Replacing side chains in a minibinder against a Vibrio protein

A lone tyrosine, in a site rich in methionines, marks the surface considered here. The target is an integrating conjugative element protein from Vibrio, possibly a single domain of it, and the binder is a 94-residue helical minibinder. Nothing was measured: the structures and outcomes are all computational predictions.

Target sequence: MKHFLTKSLLSGLVIMGVTIPAQASDPMLGMLPVHTPELSPGKVVRRSLNQVVSPPVFIVGDDPLSHRWLEAKRDYLVRIHAMGMVVNVRDKAGWHRLQRYGLPLYPVPGHDFAKAFELNHYPVLLEQHDIKQ

Starting binder: PERKRRLLLDAIKKIIEFFKRFGDGFDRIIEELLELYFLVANKNKEKFKKDLKEFLKEAAKEGEDFFGYEKKNNVFYKPVFKHFLEWFARELEE

Predicted complex (target, then binder):
Amino acid sequence: MKHFLTKSLLSGLVIMGVTIPAQASDPMLGMLPVHTPELSPGKVVRRSLNQVVSPPVFIVGDDPLSHRWLEAKRDYLVRIHAMGMVVNVRDKAGWHRLQRYGLPLYPVPGHDFAKAFELNHYPVLLEQHDIKQ
Amino acid sequence: PERKRRLLLDAIKKIIEFFKRFGDGFDRIIEELLELYFLVANKNKEKFKKDLKEFLKEAAKEGEDFFGYEKKNNVFYKPVFKHFLEWFARELEE
């Protein structure tokens, strides 16, 4: 695996890079459920980060607060090219509800996020030096 | 089995998109993911299983060299990638 990169594979990247995004079905369904018990919906007080987050990242679940937040923030999140980490989502129905905002979302346990940013709650946006709701 | 193969292909595409959003610095992992993609697409199941196991082993050893990228904020892509690879490992057992 040390030399798993070959220059011959680079000639094939154009196909993958050009045509992939528009045809995606719901490929992340196999990665459900996702549970992060230490994170729950709630208030997040704005504060400075000790590191830069770029591109911007937001963290959500499938709860009513996350959905209201996404409705309010969707256009801004699109404009800044944010990507979303869904840290609590139970099933296909929950995942489909979150997909309706047209944002790039990835189901992932949020244990490392909670530790790294000392988080207890979502929704939250991490942008540059800011952590904010 | 055809449905499973389609899901694997679409999942690999989604993860490639994830790494591309971080910009440059992930060319090595994107190329490895493309190799896995073509093995799945060409129905080369035995080589796919072998190469995926080697890929998972290398990713588990991880370090700046595997990702070809060093940033202070690598807290996001490793968990996403790990969760994705764990799902792939489950699919191999099936």

The starting binder meets the target mainly through helix 1, helix 4 and the loop leading into helix 4. Each mutant is made from, and compared with, the best design so far, called the template. Replacements are always in the binder, and target residues are labelled as such.

1. What does W87Y do in helix 4? Result: The mutant comes out ahead in the prediction. Tyrosine still lies against target G30 and M31 but gives up tryptophan's hydrogen bond to the G30 backbone. The binder shifts, its K14 leaving target P27 while its F84 reaches target M28 and Y106, so the smaller ring may let the helix settle better. W87Y joins the template.

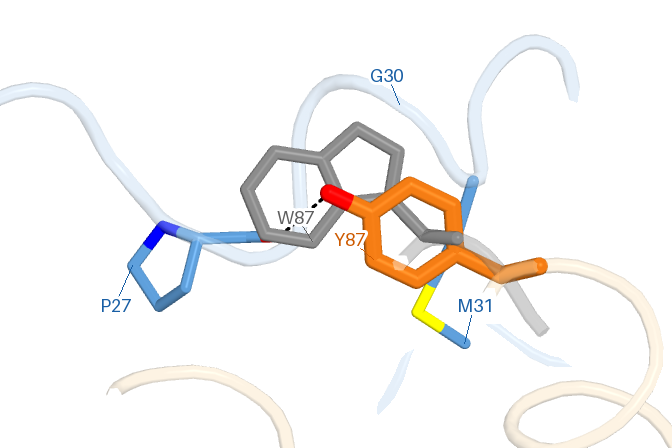
W87Y beside target P27, G30 and M31, with the old side chain gray, the new one orange and target residues blue. In every panel, a dashed line is a polar contact in that particular model; the text follows the consensus of the predictions, so the two can differ.

2. How do R21K in helix 1 and F84M in helix 4 fare together? Result: The pair falls behind. R21 rests on target M83 and P104, whereas lysine only grazes P104. Methionine at 84 keeps target M31 but loses M28 and Y106. Either loss of packing could be responsible.

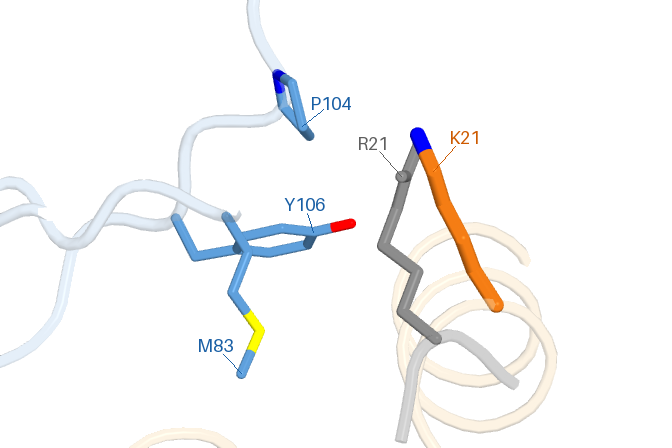
R21K near target M83, P104 and Y106.

3. What follows from F38A in helix 2 with N73Q in the loop? Result: The prediction puts this mutant behind. The longer glutamine loses asparagine's hydrogen bond to the backbone of target S54. Position 38 has no lasting target contact either way, so any cost there may arise within the binder.

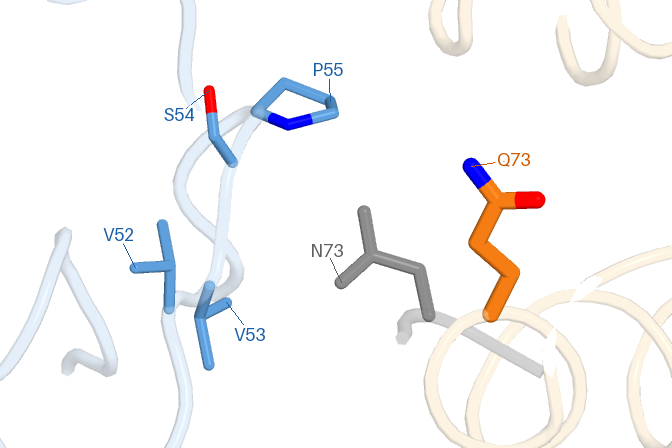
N73Q alongside target V52, V53, S54 and P55.

4. What if helix 1 takes K13L and F18L? Result: This mutant comes out behind. L13 only brushes target V18, while L18 keeps target M83 and Y106 but loses M85. The binder moves and its loop sheds contacts. The lost aromatic ring is a plausible cause, though it is not tested alone.

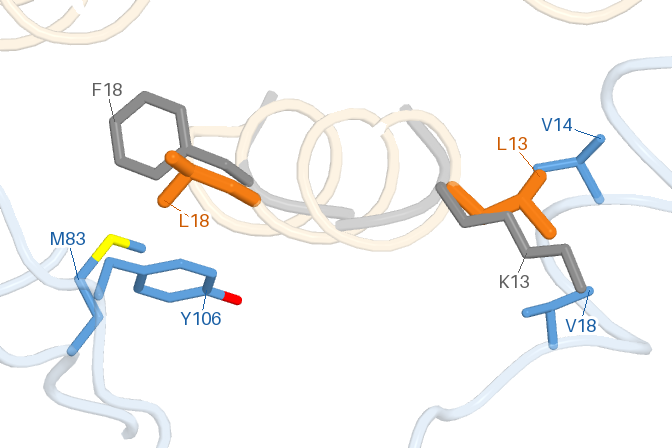
F18L and K13L with target V14, V18, M83 and Y106.

5. How does the loop replacement V75E compare? Result: It lands far behind in the prediction. Valine nestles against target D112, F113, A116 and F117, but glutamate only skims target Q51 and A116. The binder shifts, and its H83 loses target M31. A negative charge probably suits neither the hydrophobic patch nor its aspartate.

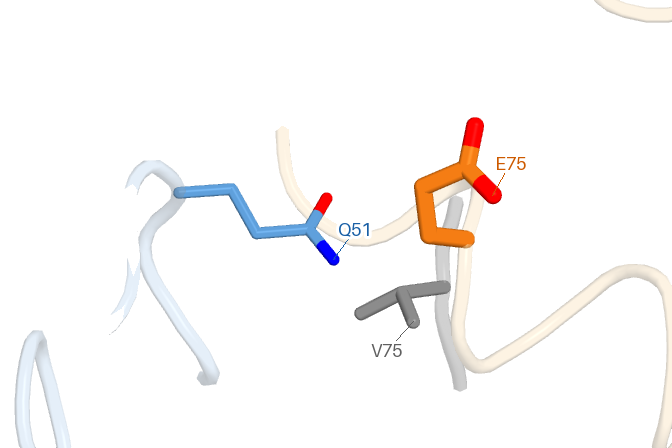
V75E near target Q51.

6. What comes of E17K in helix 1 with F76Y in helix 4? Result: The mutant trails far behind, with no reliably predicted placement on the target. In the template, E17 hardly meets target Y106, while F76 sits among target V53, V57, M85, F113 and F117. Burying a hydroxyl in that hydrophobic pocket may be costly, although the charge reversal could also contribute.

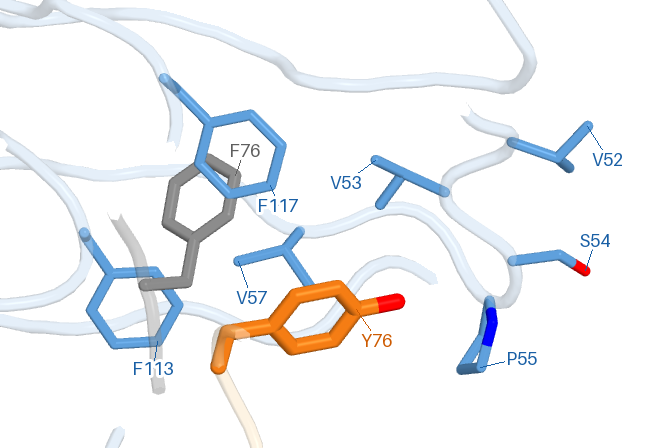
F76Y among target V53, V57, F113 and F117.

7. What does F76R do by itself? Result: It comes out far behind. The prediction cannot place the binder with confidence, so the new contacts are unknown. The pocket that holds phenylalanine probably offers nothing to compensate for burying arginine's charge.

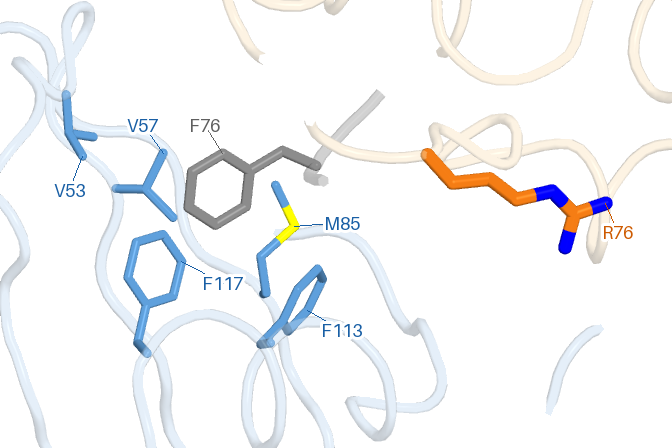
F76R laid onto the template's pose, with target V53, V57, M85, F113 and F117.

8. Where does A11K in helix 1 leave the design? Result: Far behind the template, and without a dependable binding arrangement. Alanine makes only faint contact with target P27, which does not explain so large a drop. There may be no room for a long, charged side chain.

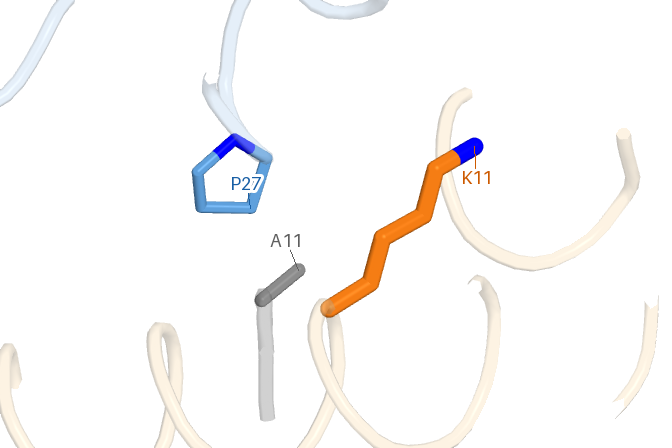
A11K laid onto the template's pose, beside target P27.

9. What happens with F76A and F81I, both in helix 4? Result: The prediction leaves this mutant far behind and its position uncertain. Alanine removes the ring that fills the target's pocket. F81 has no regular target contact but might support the binder's fold, and the two effects cannot be separated here.

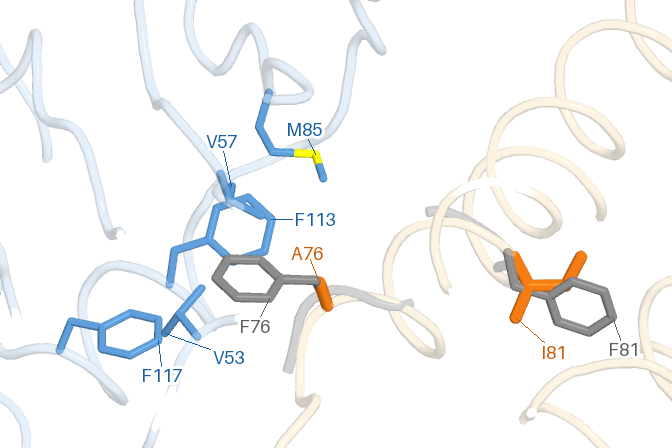
F76A and F81I laid onto the template's pose, with target V57, M85, F113 and F117.

10. How does the loop respond to V75S? Result: The mutant comes out behind. Serine gives up valine's packing on the target helix around F113 and A116, merely grazing target Q51 as the binder shifts. Together with V75E, this suggests that the position needs a nonpolar side chain.

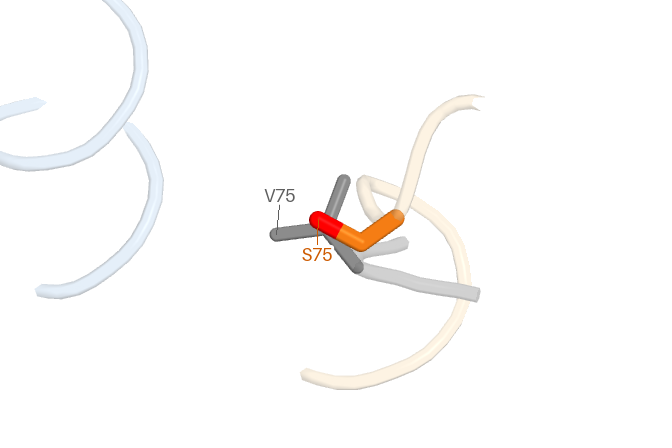
V75S, with no target residue close enough to be drawn.

11. What is the effect of P79R with V80L in helix 4? Result: The pair finishes far behind, and no trustworthy complex is predicted. In the template, P79 lies against target D112, and V80 against target M85 and V108. Both replacements add bulk, so either may crowd a close-fitting surface.

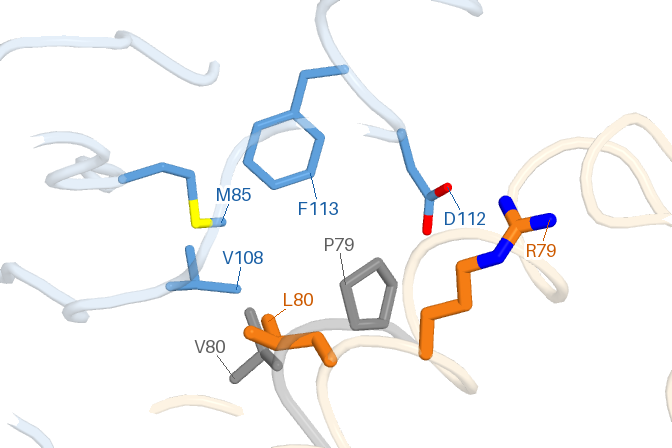
P79R and V80L laid onto the template's pose, with target M85, V108, D112 and F113.

12. What does K13Y do in helix 1? Result: It falls behind in the prediction. Lysine has no persistent target contact in the template, and tyrosine only brushes target V18 and T19 in a shifted complex. These contacts do not explain the decline.

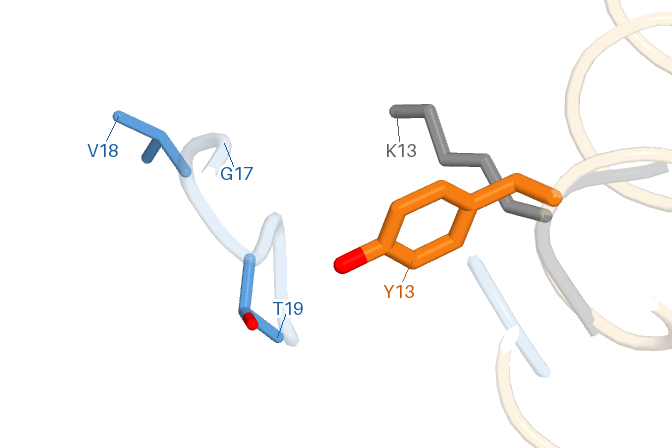
K13Y near target G17, V18 and T19.

13. How do K72V in the loop and H83Q in helix 4 fare? Result: This mutant comes out ahead. Position 72 loses a faint contact with target Q51. Glutamine trades histidine's hydrogen bond to the target M31 backbone for one to the P107 backbone, and adds target V108 to its packing on M31 and P109. The binder shifts, bringing its L7 onto target D26 and P27 while losing some contacts elsewhere, including N73's hydrogen bond. Flexible glutamine may fit this stretch better, but neither replacement is isolated. Both join the template.

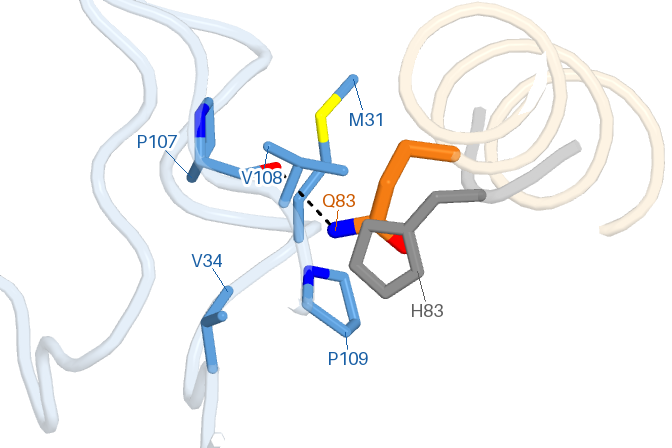
H83Q with target M31, V34, P107, V108 and P109.

14. What does F76A do alone on this template? Result: The prediction places it behind. Phenylalanine reaches target V57, M85, F113 and F117, whereas alanine reaches only F113, and binder V75, Q83 and F84 also lose contacts. The ring appears to fill the pocket and help seat its neighbours.

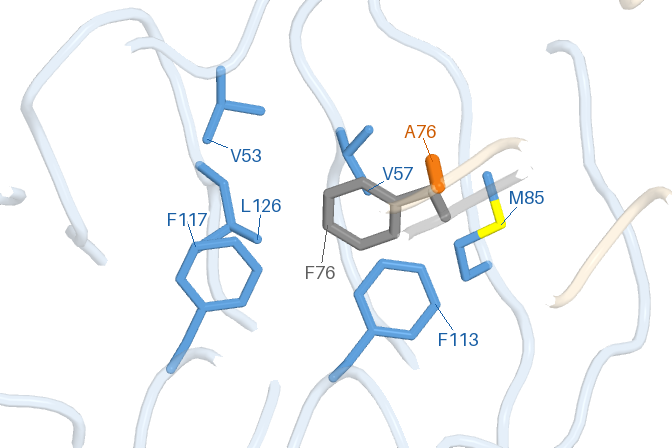
F76A among target V57, M85, F113 and F117.

15. What if helix 1 takes D10V and K14Q? Result: The pair moves ahead in the prediction. Valine stays on target P27 but loses aspartate's hydrogen bond to target S25. Glutamine keeps lysine's contact with target M28, adds P27 and hydrogen-bonds to D26. Binder F84 loses target Y106. A nonpolar partner for proline and the new hydrogen bond could each help, and both replacements enter the template.

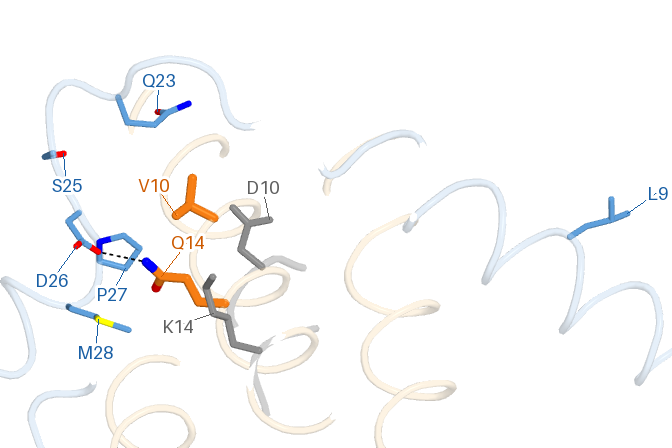
K14Q and D10V beside target S25, D26, P27 and M28.

16. How does F76A fare alongside R90K in helix 4? Result: The mutant ends up behind. Alanine again retains only target F113, and lysine loses arginine's hydrogen bond to the target G30 backbone as the binder shifts. Since F76A is unfavorable alone, the share due to R90K is unclear.

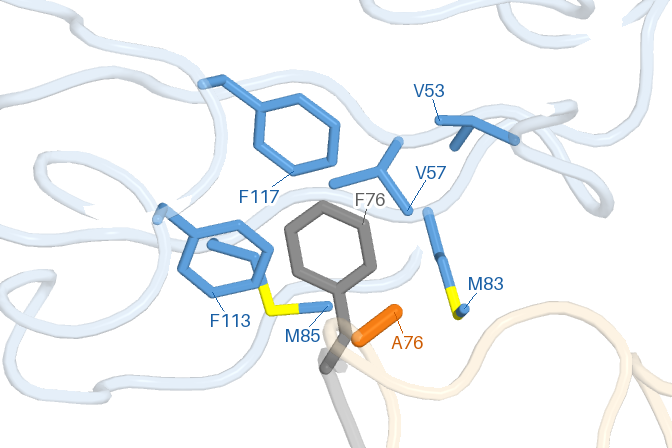
F76A with target V53, V57, M83, M85, F113 and F117.

17. What comes of K71T in the loop with P79T in helix 4? Result: The prediction is about level, and the template stays. T71 lightly touches target Q51 and F117, while position 79 moves from target D112 and F113 to V108. In the shifted complex, binder V72 gains a backbone hydrogen bond to target Q51, and binder Q14 loses its bond to target D26. Gains and losses may cancel.

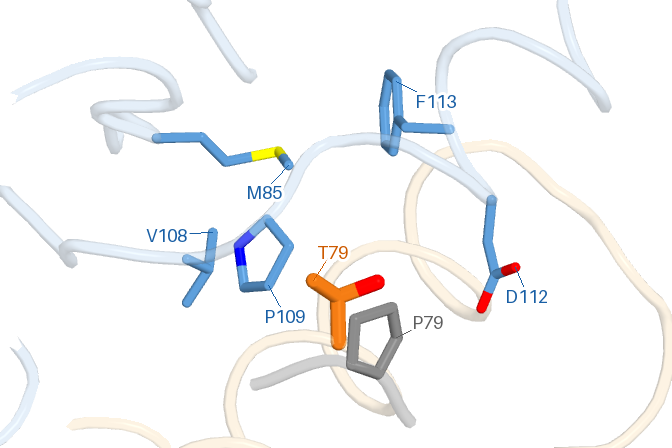
P79T near target V108, P109, D112 and F113.

18. What happens when K71T is paired with R90K? Result: This mutant comes out behind. Position 71 has no stable target contact before or after, while lysine at 90 again loses the hydrogen bond to target G30, and binder P79 leaves target D112. New loop contacts apparently do not compensate. Arginine's longer reach may matter, though R90K is never tested alone.

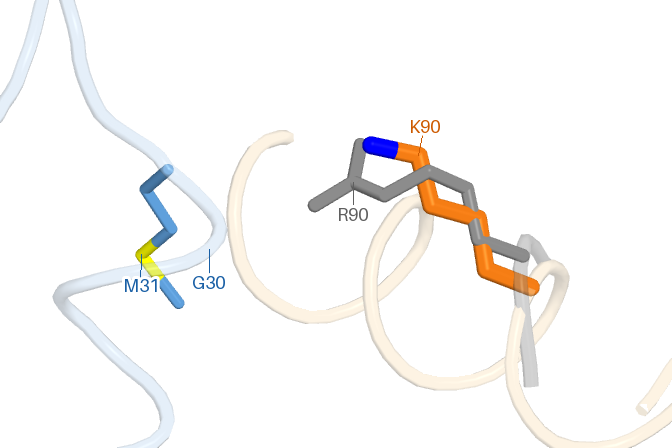
R90K beside target G30 and M31.

The best design overall is mutant 15, carrying D10V, K14Q, K72V, H83Q and W87Y. It comes out far ahead of the starting binder in the prediction, with a confidently modelled interface.

Final binder: PERKRRLLLVAIKQIIEFFKRFGDGFDRIIEELLELYFLVANKNKEKFKKDLKEFLKEAAKEGEDFFGYEKVNNVFYKPVFKQFLEYFARELEE

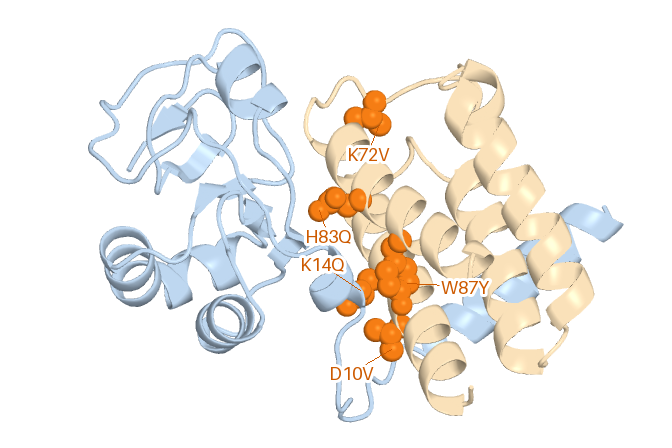
The final complex, with the target pale blue, the binder pale orange and side chains that differ from the start as orange spheres.

What does this target want from a binder? The predictions favor a hydrophobic centre, with binder F76 filling the pocket of target V57, M85, F113 and F117, and nonpolar V75 against target A116 and F117. Single replacements support both, as they do tyrosine over tryptophan at 87 and alanine over lysine at 11.

Paired replacements point, less firmly, to phenylalanine at 18 against target M83 and Y106, phenylalanine at 84 against target M28 and M31, compact residues at 79 and 80, and valine at 10 on target P27. Around this packing, the favored design makes hydrogen bonds from Q14 to target D26, and from Q83 and R90 to the target backbone at P107 and G30. The predictions disfavor polar or charged residues at 75, a small or charged one at 76, and bulkier ones at 11 and 13.